# Changes to a nanobody designed against ParE

The target was the plasmid stabilization system protein ParE from Sphingobacteriaceae.

Target sequence: MSLSIFYTPTAKETLTAVYSFIEGKFGRHSADKFLLKAERTIAVVGKQPFLFRASAIDTQIRIALVTKQCSLFYLVRDSSVHLLFFWDNRQEPI

Starting nanobody, numbered sequentially along the chain: QVQLVESGGGLVQAGGSLRLSCAASGFTSSIKFMNWFRRAPGKEREFVAAIDTRRGQAFYTDSVQGRFTISRDHAKNTVSLQMNSLRPEDTAVYYCAAITDIDDPNSSYWGQGTRVTVSA

A model of the two together, with the target as the first chain:
Amino acid sequence: MSLSIFYTPTAKETLTAVYSFIEGKFGRHSADKFLLKAERTIAVVGKQPFLFRASAIDTQIRIALVTKQCSLFYLVRDSSVHLLFFWDNRQEPI
Amino acid sequence: QVQLVESGGGLVQAGGSLRLSCAASGFTSSIKFMNWFRRAPGKEREFVAAIDTRRGQAFYTDSVQGRFTISRDHAKNTVSLQMNSLRPEDTAVYYCAAITDIDDPNSSYWGQGTRVTVSA
Repeated sequence: MSLSIFYTPTAKETLTAVYSFIEGKFGRHSADKFLLKAERTIAVVGKQPFLFRASAIDTQIRIALVTKQCSLFYLVRDSSVHLLFFWDNRQEPI
Repeated sequence: QVQLVESGGGLVQAGGSLRLSCAASGFTSSIKFMNWFRRAPGKEREFVAAIDTRRGQAFYTDSVQGRFTISRDHAKNTVSLQMNSLRPEDTAVYYCAAITDIDDPNSSYWGQGTRVTVSA
């Protein structure tokens, strides 16, 4: 049975930010491919929440690899998965 | 290597606010995430909030989303947790933690904890 998927505000914001970053640097085709891979990864996470490795933060916080450069952090609960944020290692520090 | 000192715990009535602070010292340039955890009486330690040191991206456990805000002072290697709309179930010892490698569970450093009590 698939767990329910909930987006946090930060996950929505960071998904948009990573998409826009990829679009600006590498073009829309690359950004659209990223979005497709993100959608596929989220579906996998809902069906197999413990497939991806645990973070050093907490064993219930997992890190899914969306692309070679972009990860999705998410929190596993008993009946739900909460998407925390998307992280692309090419984005500049703030 | 990395030392953490929490402060700001105390007693507060439900609906009230508290601000926790955590100061990091030692090899602080290696810190990638600063975090807050809590342990309620008779329960396991649970994740509360984290912030990355590169972009300042904050994220929270679901039960505190919208009520707690983690923030970081880049210059001082200090992280704060602003806790608003406190509830009795937020009663716990709150711990600061620093992580130097997100992929290595042995890369975490912990403070001593600060007690927060929320009375009905």

All structures and binding changes described here were predicted by a computational model, not observed in experiments.

## Step 1: N35R, R55T and D104R

With N35R, R55T and D104R, the binder was predicted to hold the target far less firmly than the starting design did. Binder R55, in CDR2, had rested against target Q91 and I94 and hydrogen-bonded to the E92 backbone. Binder N35 (CDR1) and D104 (CDR3) had only grazed target I57 and A56, respectively. The variant could not be placed reliably, and no single change could be blamed. The starting sequence remained the working design.

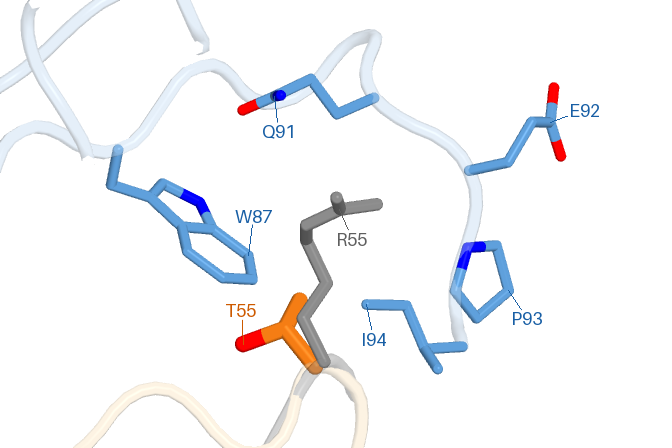
R55T laid onto the earlier pose, with the old side chain in gray, the new one in orange and target W87 and Q91 to I94 in blue. The close-ups each come from a single predicted structure, whose polar contacts are dashed; only those that persist from model to model count as bonds in the text.

## Step 2: P105G

In silico, the P105G variant's affinity declined sharply relative to the working design. Binder P105, in CDR3, had made only slight contact with target A56, and the variant had no dependable pose. That contact hardly explained the loss, but swapping rigid proline for flexible glycine may have loosened the loop. Proline stayed.

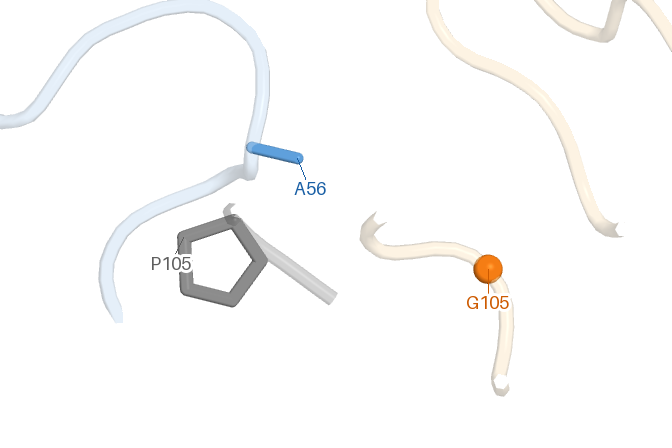
P105G laid onto the earlier pose, beside target A56.

## Step 3: R55N

The modelled interaction between the target and the R55N variant suffered badly. Asparagine lay against target P93, giving up arginine's contacts with Q91 and I94 and its hydrogen bond to E92. Neighboring binder R54 lost its packing with target P93 and its backbone bond to I94, while binder Q57 lost target T10. The shorter side chain probably could not secure this target loop, and the change was dropped.

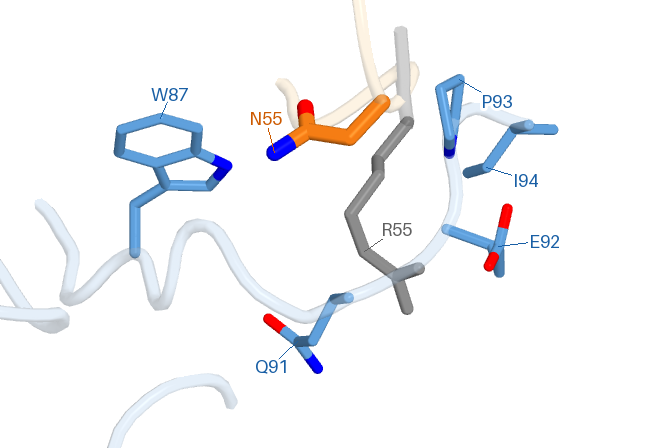
R55N with target W87, Q91, E92, P93 and I94.

## Step 4: D52E

Next to the working design, the D52E variant was predicted to bind the target better. Binder D52, in CDR2, had scarcely reached target W87, whereas glutamate packed against it. The extra methylene likely supplied the reach to meet the indole ring without altering the charge. D52E entered the working design.

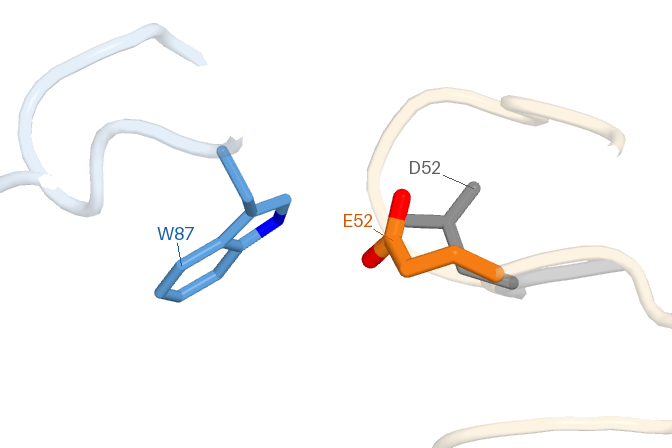
D52E beside target W87.

## Step 5: I99V

According to the model, I99V likely had little or no effect on binding. Both side chains at this CDR3 position sat against target A56 and I57. Contact with target D58 passed from binder F47 to F37, binder S108 gained a hydrogen bond to the target A56 backbone, and binder F59 lost target I57. Either branched hydrophobic residue seemed adequate, and the working design kept isoleucine.

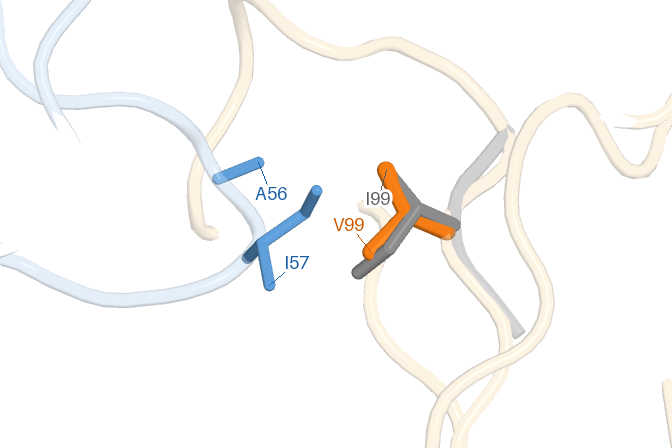
I99V with target A56 and I57.

## Step 6: R55N on the D52E background

In simulations of the complex, the R55N variant was predicted to bind far less favorably than the working design. Where binder R55 had engaged target Q91, E92 and I94, the model now found no convincing placement for the nanobody. Glutamate at binder position 52 evidently did not compensate, and arginine was retained.

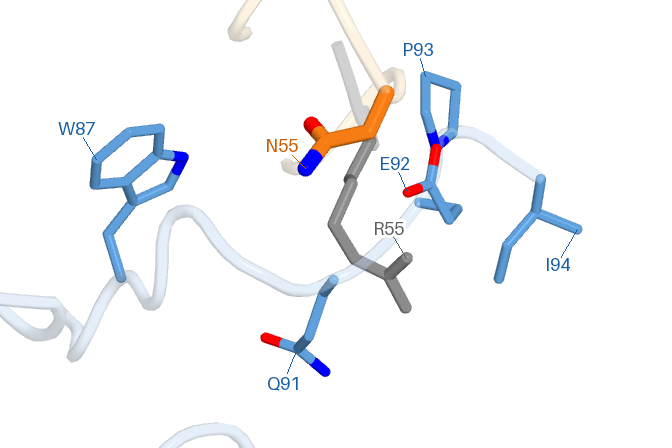
R55N near target W87 and Q91 to I94.

## Step 7: R55F

With R55F, the binder was predicted to hold the target much less firmly. Phenylalanine lay along target Q91, E92 and P93, but its ring could not replace the hydrogen bond to the E92 backbone. Binder R54 also lost its bonds to the target backbone at N89 and I94. Bulk alone appeared insufficient for this loop, and the change was discarded.

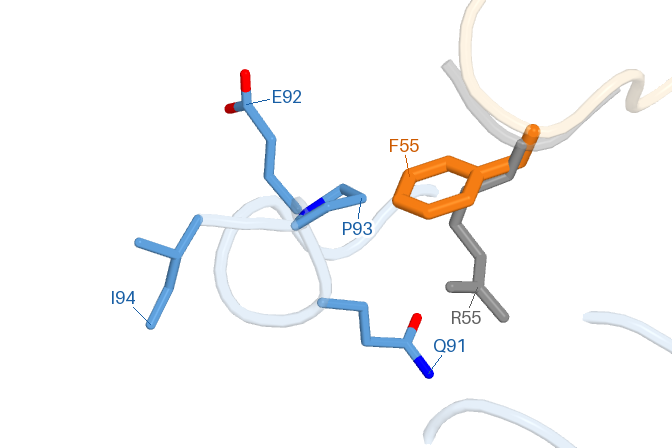
R55F with target Q91, E92, P93 and I94.

## Step 8: E52N, R55N and I102L

In silico, the affinity of the variant carrying E52N, R55N and I102L fell far below that of the working design. No reliable pose emerged. The changes replaced binder E52 beside target W87, binder R55 at the target's terminal loop, and binder I102 in CDR3, which had nestled among target S55, I57, I63 and F73. R55N had already been costly alone, so the effects of the other changes remained unknown. None was kept.

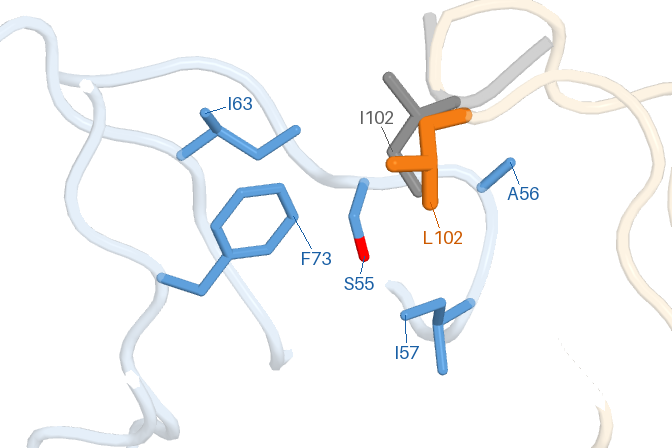
I102L with target S55, A56, I57, I63 and F73.

## Step 9: F33M

The predicted interaction between the target and the F33M variant suffered. Binder F33, in CDR1, had packed against target I57, F73 and F85, and methionine kept I57 and F85 but missed F73. Binder I102 also lost target S55, although binder R54 gained target Q91. A flexible chain probably filled this aromatic patch less well than a ring, and F33 stayed.

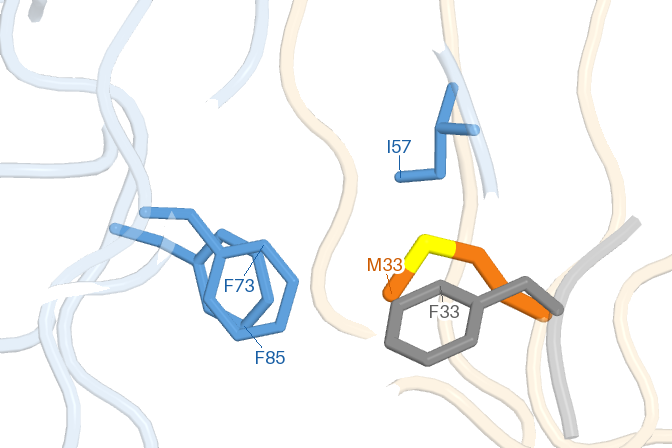
F33M with target I57, F73 and F85.

## Step 10: N35G, R54Y and R55E

Next to the working design, the variant with N35G, R54Y and R55E was computed to bind far worse. Binder R54 had lain against target W87, N89 and P93 and hydrogen-bonded to the backbone at D88, N89, Q91 and I94. The variant adopted a different pose, with Y54 on target E13, E55 on target P9 and G35 making no lasting contact. Losing both arginines may have released the target loop, though the changes were not separated. All were dropped.

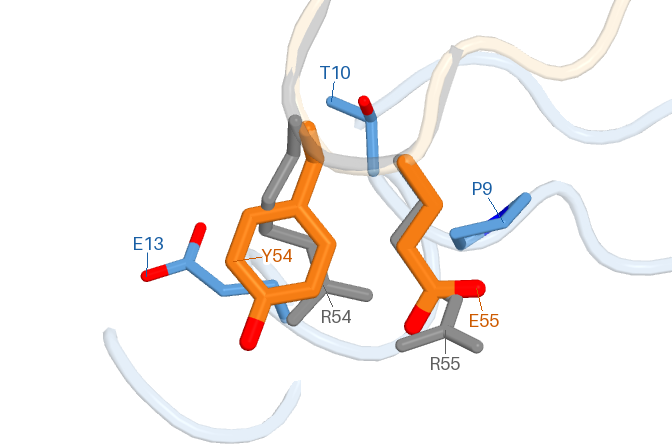
R54Y and R55E with target P9, T10 and E13, the old binder laid onto the new pose.

## Step 11: R54G

From what the model said, R54G likely diminished binding. Glycine only brushed target P93, leaving none of arginine's hydrogen bonds. Binder R55 switched its bonding from the target backbone at E92 to D88 and Q91, which may have partly covered the gap. Binder Q57 lost target T14, and target D58 traded binder F47 for F37. The working design kept R54.

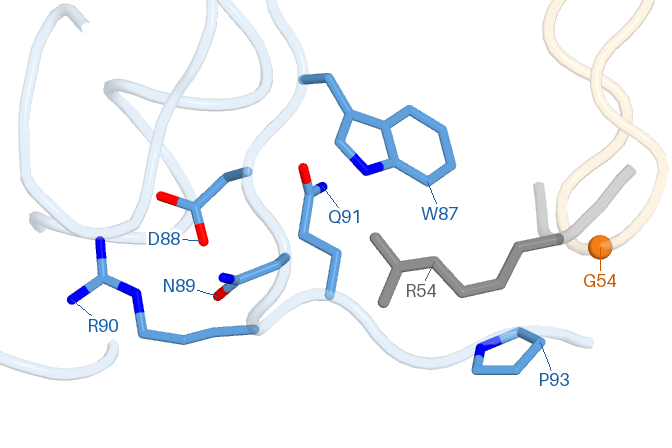
R54G with target W87 to Q91 and P93.

## Step 12: F59W

In simulations of the complex, the F59W variant was computed to bind much less favorably than the working design. Tryptophan at this CDR2 position met target I57, L84 and F85, just as phenylalanine had. Binder F47 lost target D58 and binder D62 lost target H82, while binder D103 gained packing with target R53. The larger ring may have nudged the framework away, but these shifts did not clearly explain so large a loss. F59 stayed.

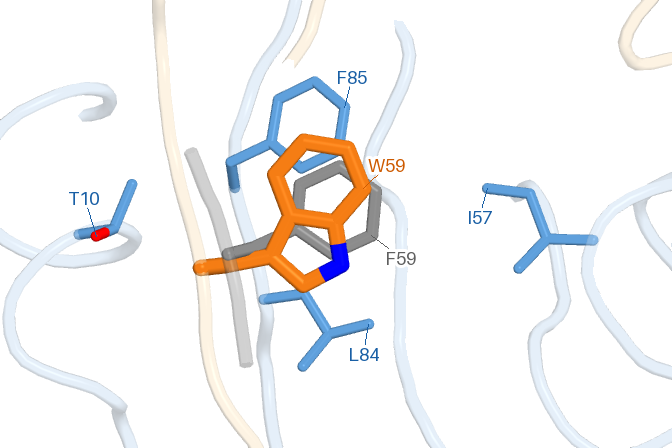
F59W with target T10, I57, L84 and F85.

## Step 13: R55G

With R55G, the binder was expected to hold the target far less firmly. Glycine offered no side chain to reach target Q91, E92 or I94, and the variant's placement was uncertain. Together with the asparagine and phenylalanine results, this suggested that the site needed both length and hydrogen-bond donors. The change was not kept.

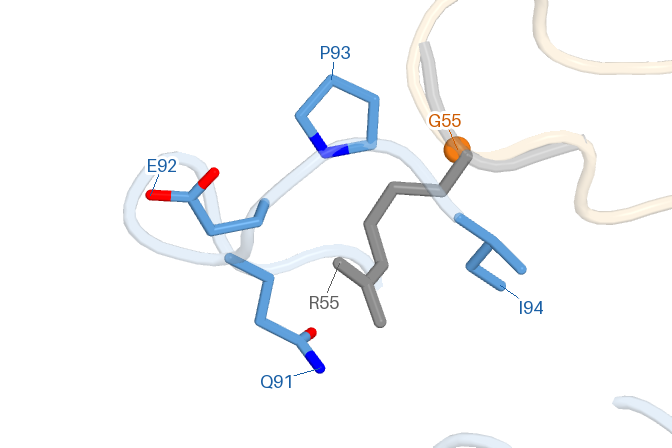
R55G with target Q91, E92, P93 and I94.

## Step 14: D103W

In silico, the D103W variant's affinity improved over the working design. Binder D103, in CDR3, had formed a salt bridge with target R53. Tryptophan instead packed against target R53 and I63, while its backbone hydrogen-bonded to R53. A broad indole can cover both an arginine and a nearby hydrophobic side chain, which probably outweighed the lost charge pair. D103W joined D52E in the working design.

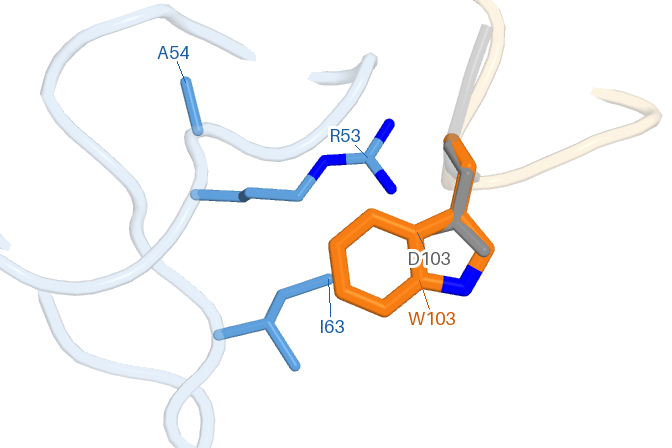
D103W with target R53, A54 and I63.

## Step 15: F33R

The computed interaction between the target and the F33R variant suffered severely. The model could not settle on a trustworthy pose. Binder F33 had faced target I57, F73 and F85, so arginine would presumably have buried a charge among nonpolar side chains. Phenylalanine was retained.

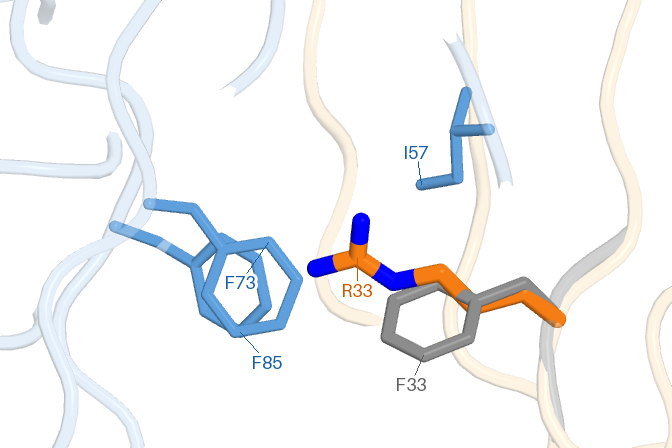
F33R laid onto the earlier pose, with target I57, F73 and F85.

## Step 16: R55N on the D52E and D103W background

Next to the working design, the R55N variant was again predicted to bind far worse. Asparagine merely skimmed target E92, P93 and I94, without arginine's hydrogen bond, although binder F37 gained contact with target D58. The gain in CDR3 apparently had not made binder R55 dispensable, and the change was dropped.

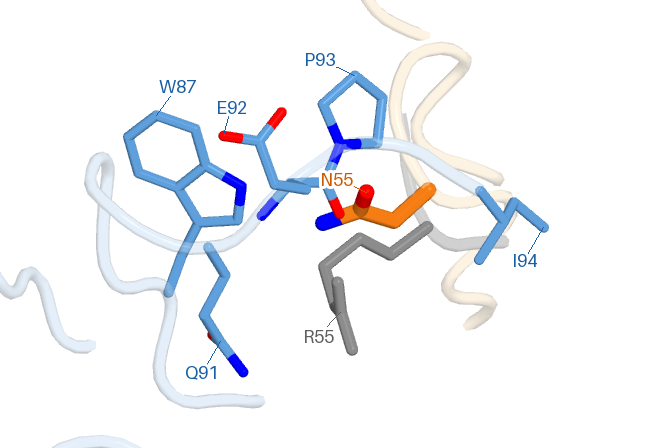
R55N beside target W87 and Q91 to I94.

## Step 17: S30R, Q57I and S108V

By the model's account, S30R, Q57I and S108V together likely enhanced binding. Isoleucine at binder position 57, in CDR2, kept glutamine's contacts with target T14 and F85 and added W87, while binder F33 lost target F85. Before and after, binder position 30 (CDR1) made no stable contact and position 108 (CDR3) only grazed target A56. Hydrophobic packing by the new isoleucine was a plausible cause, but no variant isolated it. All three changes were carried forward.

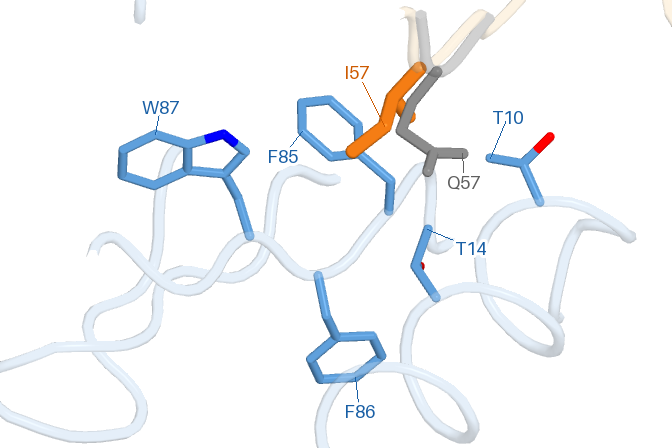
Q57I with target T10, T14, F85, F86 and W87.

## Step 18: I102P

In simulations of the complex, the I102P variant was predicted to bind less favorably than the working design. Proline preserved the backbone hydrogen bond with target A56 and the contact with F73, and it reached W87, but it lost S55, I57 and I63. Binder F33 gained target F85 and W87, and binder E52 gained a hydrogen bond to W87. These additions seemingly did not make up for isoleucine's packing, and I102 stayed.

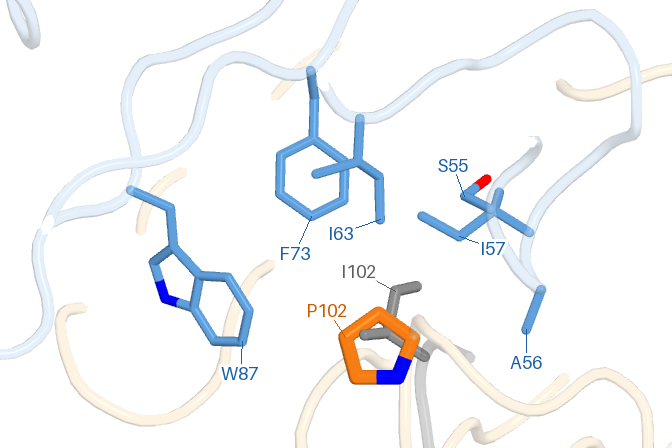
I102P with target S55, A56, I57, I63, F73 and W87.

## Final design: S30R, D52E, Q57I, D103W and S108V

The best design overall came from step 17 and was predicted to bind far better than the starting nanobody, with a confidently modelled interface.

Final sequence: QVQLVESGGGLVQAGGSLRLSCAASGFTSRIKFMNWFRRAPGKEREFVAAIETRRGIAFYTDSVQGRFTISRDHAKNTVSLQMNSLRPEDTAVYYCAAITDIWDPNSVYWGQGTRVTVSA

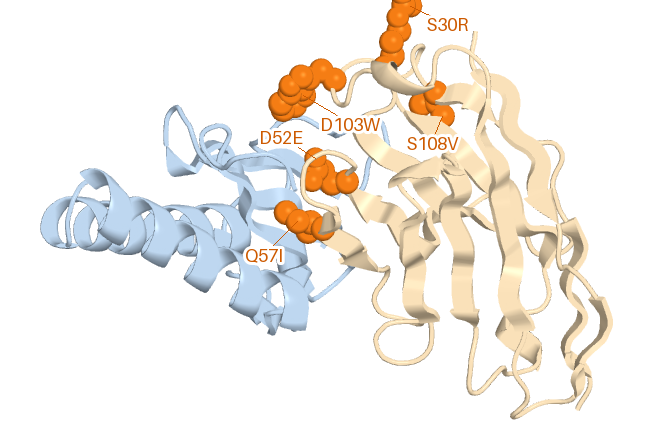
The whole final complex, with the target in pale blue, the binder in pale orange and the side chains that differ from the start as orange spheres.

## What the predictions favored

At the target's C-terminal loop, the predictions favored arginine at binder positions 54 and 55, probably because it combines reach with hydrogen bonding to exposed backbone. Every variant that replaced R55 fared far worse, while removing the R54 side chain carried a smaller but clear cost.

The hydrophobic surface around target I57, I63, F73, L84, F85 and W87 favored closely fitting nonpolar partners: phenylalanine at binder positions 33 and 59, isoleucine at 102, and isoleucine or valine at 99. The binder framework supported this patch, with F37 and F47 against target I57, and added polar links from T61 and D62 to target R77. Those framework positions were never varied.

Predicted gains accompanied added packing around that surface. Binder E52 reached target W87, and binder W103 covered target R53 and I63. Binder I57 also reached target W87, though it was only tried alongside S30R and S108V.

The predictions argued against replacing either CDR2 arginine, putting methionine or arginine at binder position 33, enlarging F59 to tryptophan, placing proline at 102, or exchanging P105 for glycine.